# Tuning a minibinder against PqqD, mutation by mutation

The target is coenzyme PQQ synthesis protein D (PqqD) from Streptomyces, or possibly one domain of it: MAFRLHRHVTAVTTDTGMVILDERTGGYFELNGTGSATLTALLNGASQEEAVHRLTAGTDATPAQAAADVNAFLADLARRGLGSLA

The starting design is a 68-residue minibinder: SEEEELEREATAEARPVQPEPGTTVELRIYRDPDGNIFLIIFTIIRDGETREYRIRRRPNDGDVIVLR

Predicted complex (target, then binder):
């Protein structure tokens, strides 16, 4: 399943991660480096499974823990109105 | 002065992730001497119209969405 940002949400990579603007509300959000890399991969067409695998490569997290973390992260983005699973 | 510090920050054309067709985004990030972002300006150019969003931050603002 893919993730998509809503139409008036603009995400931009930066040196430190990613910044996100919601043009409808004026809301502003930052992602840490891990979140930036993960969201970028998903928006470019990576599966959640592939994103989870990439996340575990440099950490002590198990695949199950990484999957839970990715799911919670995407749910948080969705809760904030930034995007949804497509 | 604060204006001079603002001018020290690099201005670069942003690389939006999955942008809407015909949309150009410019991003200016201004940092204090400690490297903390205190001002971010999004300039969004769409269909020949320009909109500017100015966001003022304080150091250690809690607006970061974290993925461990």
């Amino acid at each position: 399943m893919a993730f998509r940002l809503h139409r008036h949400v603009t995400a931009v990579t930066t040196d430190t991660g990613m910044v996100i603007l919601d043009e409808r509300t004026g809301g502003y959000f930052e992602l840490n480096g891990t979140g930036s890399a993960t969201l970028t991969a998903l928006l470019n067409g990576a599966s959640q499974e592939e994103a989870v695998h990439r996340l575990t490569a440099g950490t002590d997290a198990t695949p199950a823990q990484a999957a839970a973390d990715v799911n919670a992260f995407l749910a948080d983005l969705a809760r904030r109105g930034l995007g949804s699973l497509a | 002065s604060e204006e001079e510090e603002l001018e020290r920050e690099a201005t670069a054309e942003a690389r939006p992730v999955q942008p809407e067709p015909g949309t150009t985004v410019e991003l200016r990030i201004y940092r204090d001497p400690d490297g903390n972002i205190f001002l971010i300006i999004f300039t969004i150019i769409r269909d020949g119209e320009t909109r500017e969003y100015r966001i003022r931050r304080r150091p250690n603002d809690g607006d970061v969405i974290v993925l461990r």

The binder's sheet lies across target residues L21, E23, Y28 and E30. One binder loop runs beside the target strand carrying A11 and V12, while the binder's tail follows target E30 and N32 toward a group of helices. Every structure and binding effect described here is inferred by computation, not observed in an experiment.

## Y53W

What happens when tyrosine becomes tryptophan in the binder's fourth strand? Predicted binding is stronger, and this variant becomes the running best.

Both rings rest against target L21 and E23. The tyrosine hydrogen-bonds to E23, and the tryptophan does so through that residue's backbone. Binder R51 also gains a salt bridge to E23, and binder F42 reaches target T10. The broader ring plausibly covers this patch better while still supplying a hydrogen-bond donor.

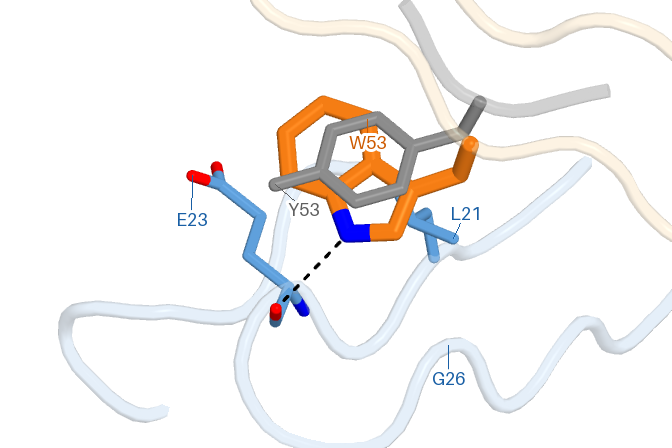
Y53W beside target L21, E23 and G26, with the old side chain in gray, the new one in orange and target residues in blue. In every panel, a dashed line is a polar contact in that particular model; the text goes by what most predictions agree on, which may be fewer bonds.

## R46G

How does the third strand fare with glycine in place of this arginine? Predicted binding is much weaker, so R46 stays.

The salt bridge to target E23 disappears, along with binder W53's hydrogen bond to the E23 backbone. The arginine seems to organize this corner, though a flexible glycine may also loosen the strand.

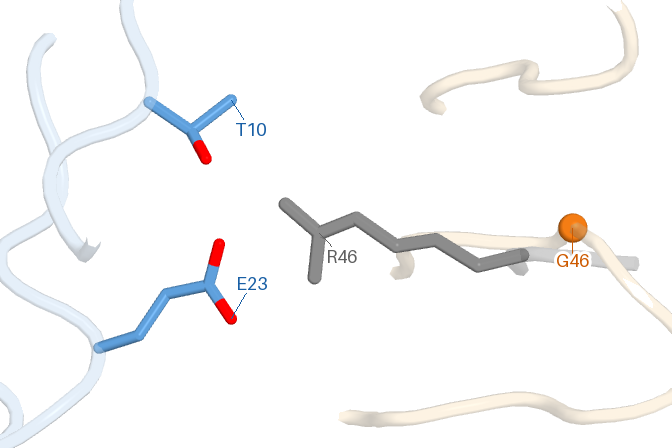
R46G with target T10 and E23.

## E13N

Does neutralizing this loop glutamate matter? Predicted binding is about the same, and the running best stands.

Binder E13 sits near target D15, another negative charge. Asparagine removes that pairing but only grazes target T13 and T14. Any repulsion is probably mild.

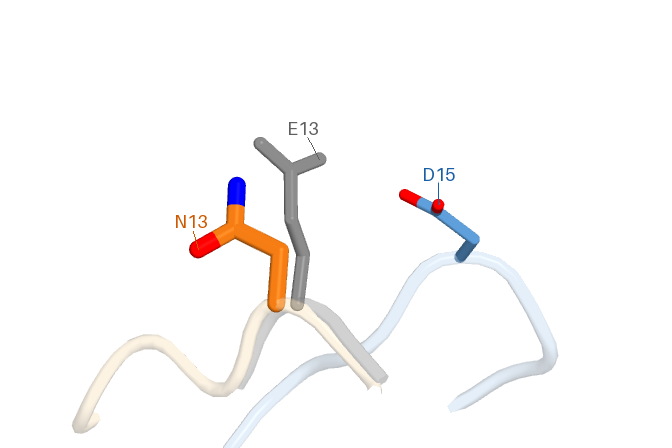
E13N near target D15.

## L67F

What does an aromatic ring do in the binder's tail? It weakens predicted binding and is dropped.

The leucine nestles among target T34, G35, T38, L55, D69 and F73, with its backbone hydrogen-bonded to N32. Phenylalanine keeps all this and adds target V70. Elsewhere, however, binder V17 and V25 lose target V12, and binder F42 loses target T10. Accommodating the ring may pull the rest of the binder out of position.

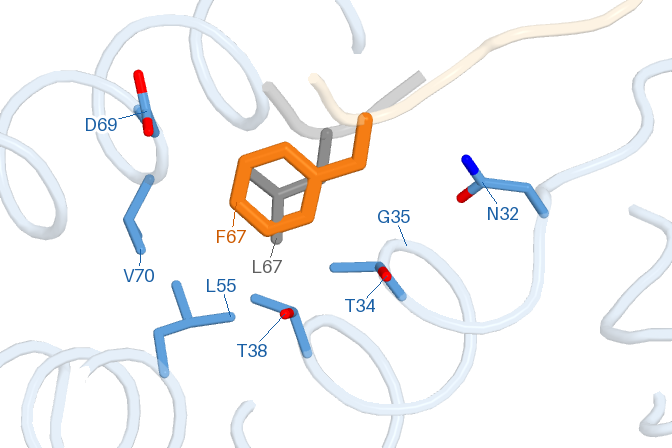
L67F among target N32, T34, G35, T38, L55, D69 and V70.

## L67V

And a smaller side chain in the same place? Predicted binding is weaker with valine too, so leucine remains.

Valine keeps the backbone bond to target N32 but falls short of T38 and D69. Binder V17 also parts from target T40, and binder R57 no longer leans on target Y28. With both a larger and a smaller residue doing worse, the pocket appears to suit leucine's size and shape.

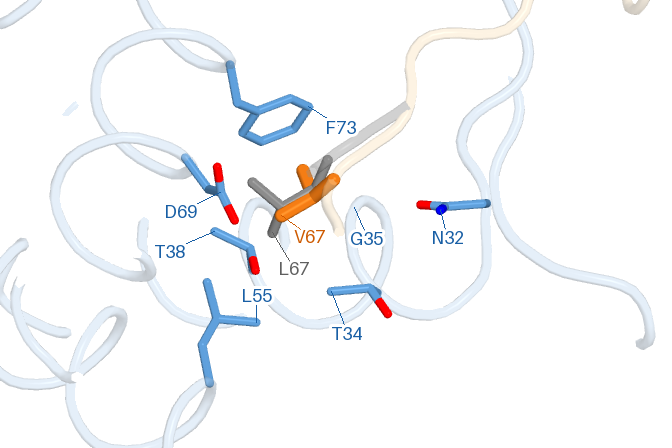
L67V with target N32, T34, G35, T38, L55, D69 and F73.

## P16L

What comes of swapping a loop proline for leucine? Predicted binding is stronger, and L16 joins W53 in the running best.

Proline only brushes target A11 and V12, and leucine is similarly peripheral, now skimming T10 as well. Binder R15 loses a backbone hydrogen bond to target T13, and binder F42 loses target T10. These contacts do not explain the gain, although removing proline's rigid ring might let the loop settle differently.

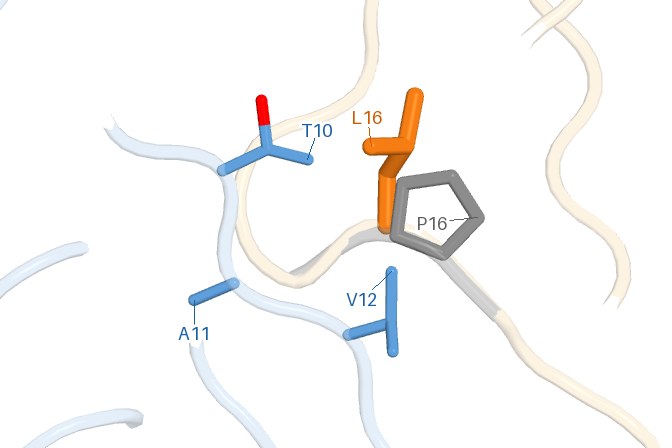
P16L alongside target T10, A11 and V12.

## A14E

How is a negative charge received in the same loop? Predicted binding weakens, and the alanine is retained.

Binder A14 tucks against target V12, whereas glutamate finds no lasting partner. The backbone hydrogen bonds from binder R15 to target T13 and from binder V17 to target A11 both break. Binder E13 now hydrogen-bonds to the backbone of target D15, but lies near its negative charge. A long, charged side chain probably fits poorly beside the hydrophobic valine and dislodges the loop.

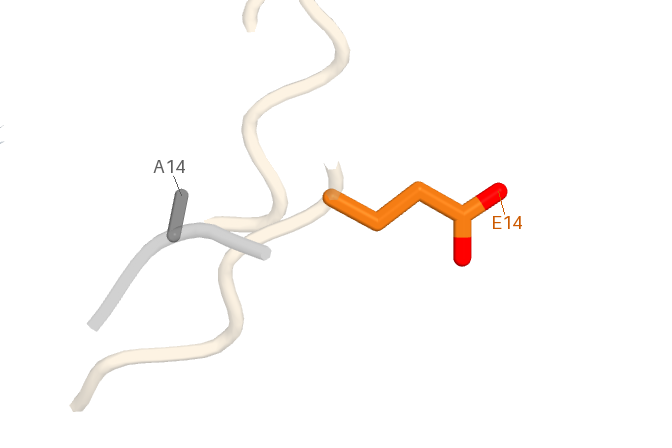
A14E with the old binder laid onto the new pose and no target residue near enough to draw.

## I45V

Does trimming an isoleucine in the third strand register? Predicted binding is essentially unchanged, and I45 stays. Neither residue keeps in contact with the target, so the missing carbon likely matters little to the interface.

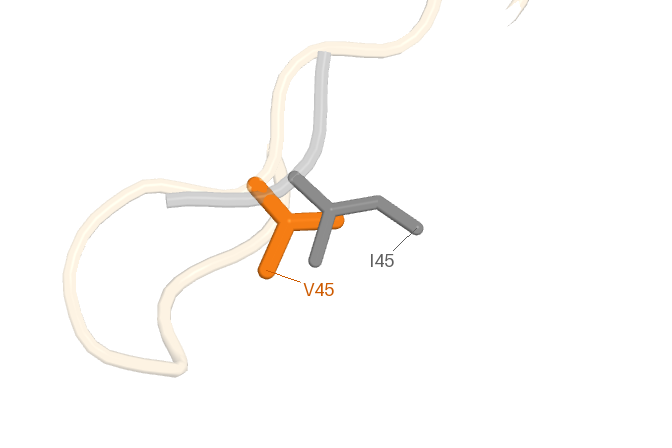
I45V, with no target residue close enough to show.

## Q18W

What does tryptophan do in place of this loop glutamine? Predicted binding is weaker, and the variant is set aside.

Both side chains lie against target L43, but only glutamine hydrogen-bonds to its backbone. The large ring gains no new partner in return, which suggests that a polar tip is worth more here than bulk.

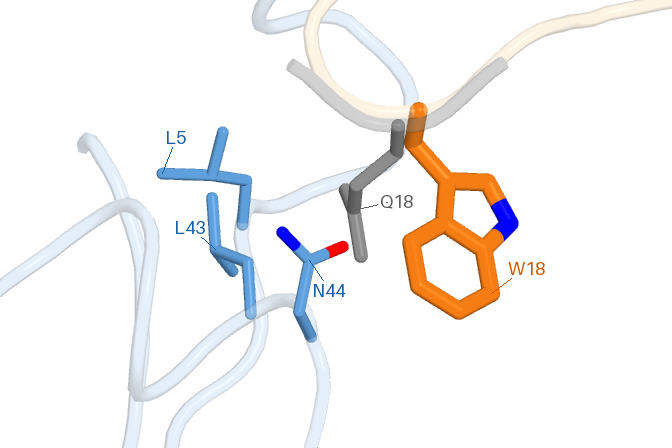
Q18W near target L5, L43 and N44.

## D63T

What follows when aspartate becomes threonine in the tail? Predicted binding strengthens, so the running best now carries Y53W, P16L and D63T.

In the previous running best, the aspartate forms a salt bridge with target R80. Threonine gives that up, settles against target F29 and makes a backbone-to-backbone hydrogen bond with target E30, as D63 did in the starting design. Binder G62 now engages R80 through its own backbone. Threonine favors extended backbones and offers a methyl group, which may help the tail lie along the target strand.

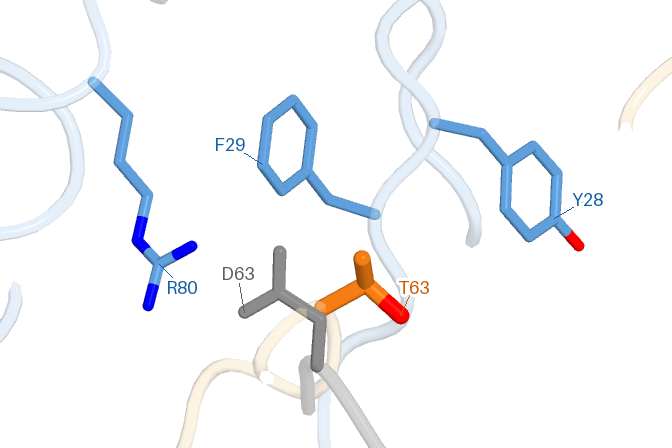
D63T with target Y28, F29 and R80.

## G22D

Does an aspartate at this loop glycine change things? Predicted binding holds level, and the mutation is not kept. Neither residue engages the target consistently. Binder R15 picks up a further backbone hydrogen bond to target T13, without evident benefit.

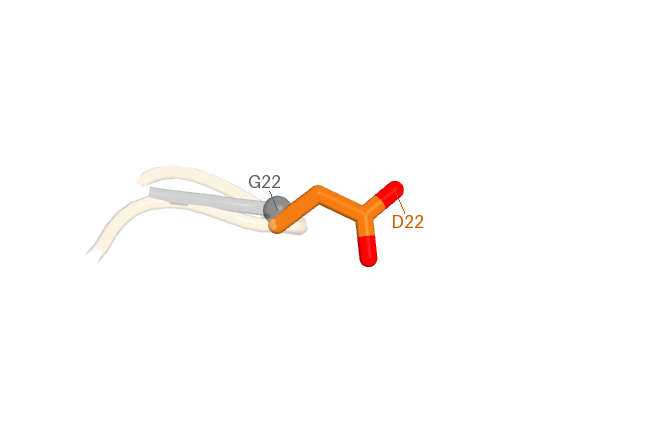
G22D, with no target residue within drawing range.

## R51K

How does lysine compare with arginine in the fourth strand? Predicted binding is about equal, and R51 remains.

Lysine keeps the positive charge but loses the salt bridge to target E23. That bridge seems dispensable, perhaps because binder R46 already pairs with the same glutamate.

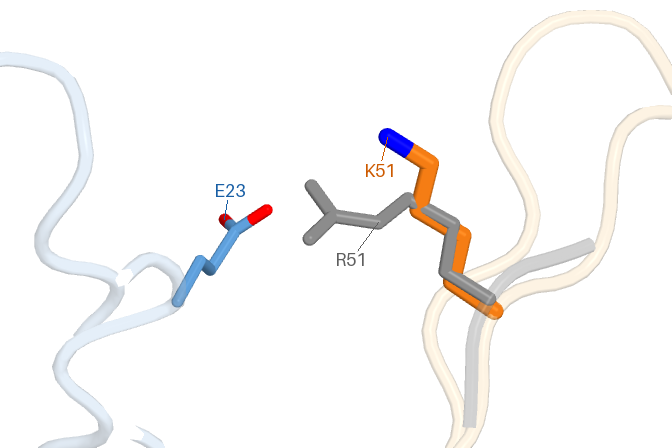
R51K with target E23.

## N60D

What about adding a negative charge in the loop before the tail? Predicted binding hardly moves, so N60 is left in place. Neither side chain holds on to the target, which probably explains the indifference.

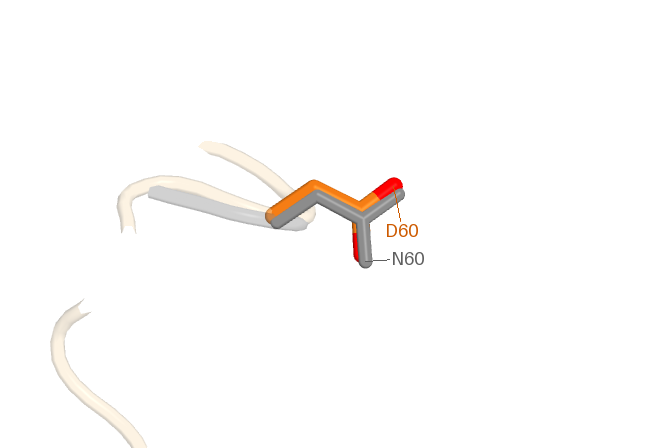
N60D, with no target residue close enough to draw.

## I45V, with L16 and T63 present

Does this valine behave differently in the updated running best? Predicted binding is again unchanged, and isoleucine stays. As before, position 45 has no persistent partner on the target.

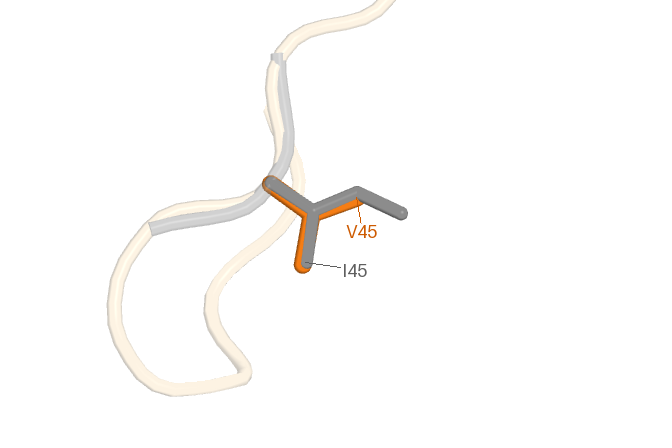
I45V, with no target residue near enough to appear.

## E13L

How does a hydrophobic residue do at this loop position? Predicted binding stays level, and the glutamate is kept.

Both residues merely skim target T13, T14 and D15. Together with E13N, this suggests that position 13 is too peripheral for its chemistry to count for much.

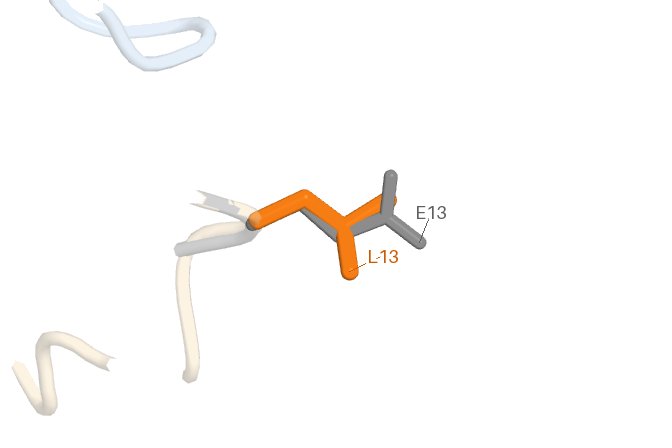
E13L, with no target residue close enough to include.

## R15E

What does reversing this loop charge do? It leaves predicted binding about where it is, and is not carried forward.

The backbone-to-backbone hydrogen bond with target T13 survives, joined by another from the binder's backbone to T13. Because the main chain makes the contact, side-chain charge seems unimportant.

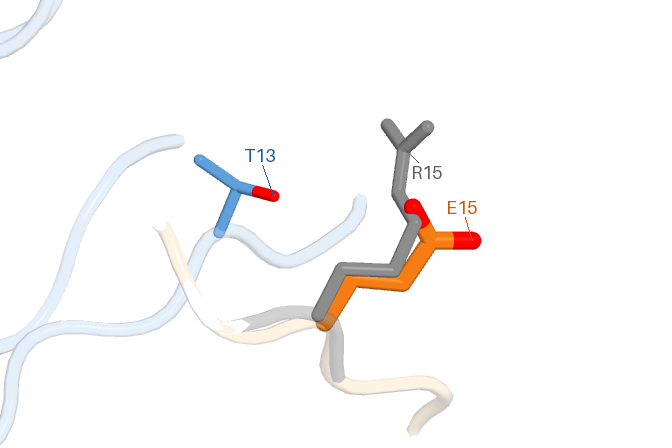
R15E beside target T13.

## R57G

What if glycine replaces the arginine just past the fourth strand? Predicted binding is far weaker, and R57 is retained.

The arginine lies against target Y28 and forms a salt bridge with target E30, and glycine does neither. The effects spread: binder A14 leaves target V12, and binder R15 and V17 lose their backbone pairing with target T13 and A11. New contacts, including binder L27 with target V12, do not compensate. R57 likely helps set the position of the whole binder, though glycine's flexibility may contribute.

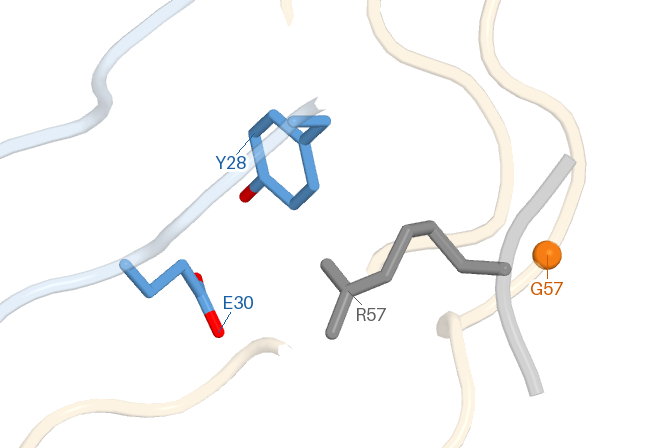
R57G with target Y28 and E30.

## R15H

How does histidine do at position 15? Predicted binding shows no real change, and the running best stands.

As with glutamate, the backbone pairing with target T13 persists and another hydrogen bond to T13 appears. Binder F42 loses touch with target V12 at no apparent cost. Again the backbone seems to do the work.

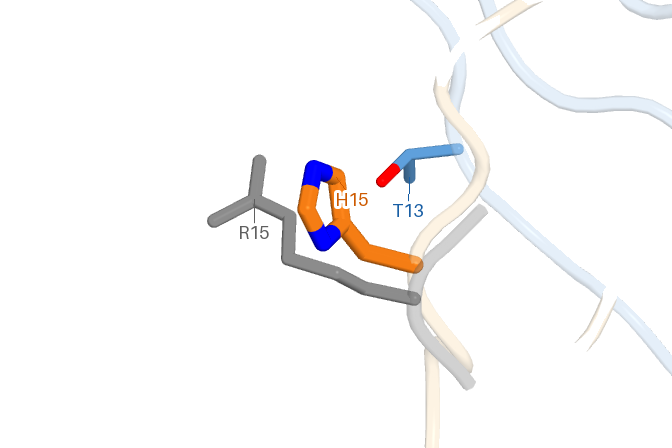
R15H beside target T13.

## The design with P16L, Y53W and D63T

The best design overall carries these three mutations. Its predicted binding is much stronger than that of the starting design, and its interface is modelled with confidence.

Its sequence is: SEEEELEREATAEARLVQPEPGTTVELRIYRDPDGNIFLIIFTIIRDGETREWRIRRRPNDGTVIVLR

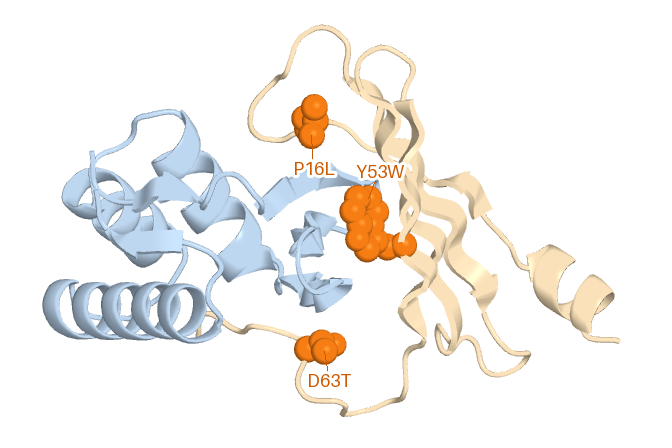
The whole final complex, with the target in pale blue, the binder in pale orange and the side chains that differ from the start as orange spheres.

## What PqqD wants from a binder

The predictions favor arginines at binder positions 46 and 57, paired with target E23 and E30, and tryptophan at 53 against target L21 and E23. Between them, binder I40, F42 and I55 form a hydrophobic face over target Y28, though these positions were not varied.

In the tail, the predictions favor threonine at 63 beside target F29 and leucine at 67 in the helical pocket. Binder I65, also untested, pairs with the backbone of target E30 and N32 and reaches target F73 and L77.

In the loop, they favor a small alanine at 14 against target V12, leucine over proline at 16, and glutamine at 18 to hydrogen-bond to the backbone of target L43. Backbone pairing with target A11 and T13 appears worth preserving. Binder positions 13, 15, 22, 45, 51 and 60 tolerate the substitutions tried.

The changes predicted to hurt most are glycines at 46 and 57. The predictions also argue against phenylalanine or valine at 67, glutamate at 14 and tryptophan at 18.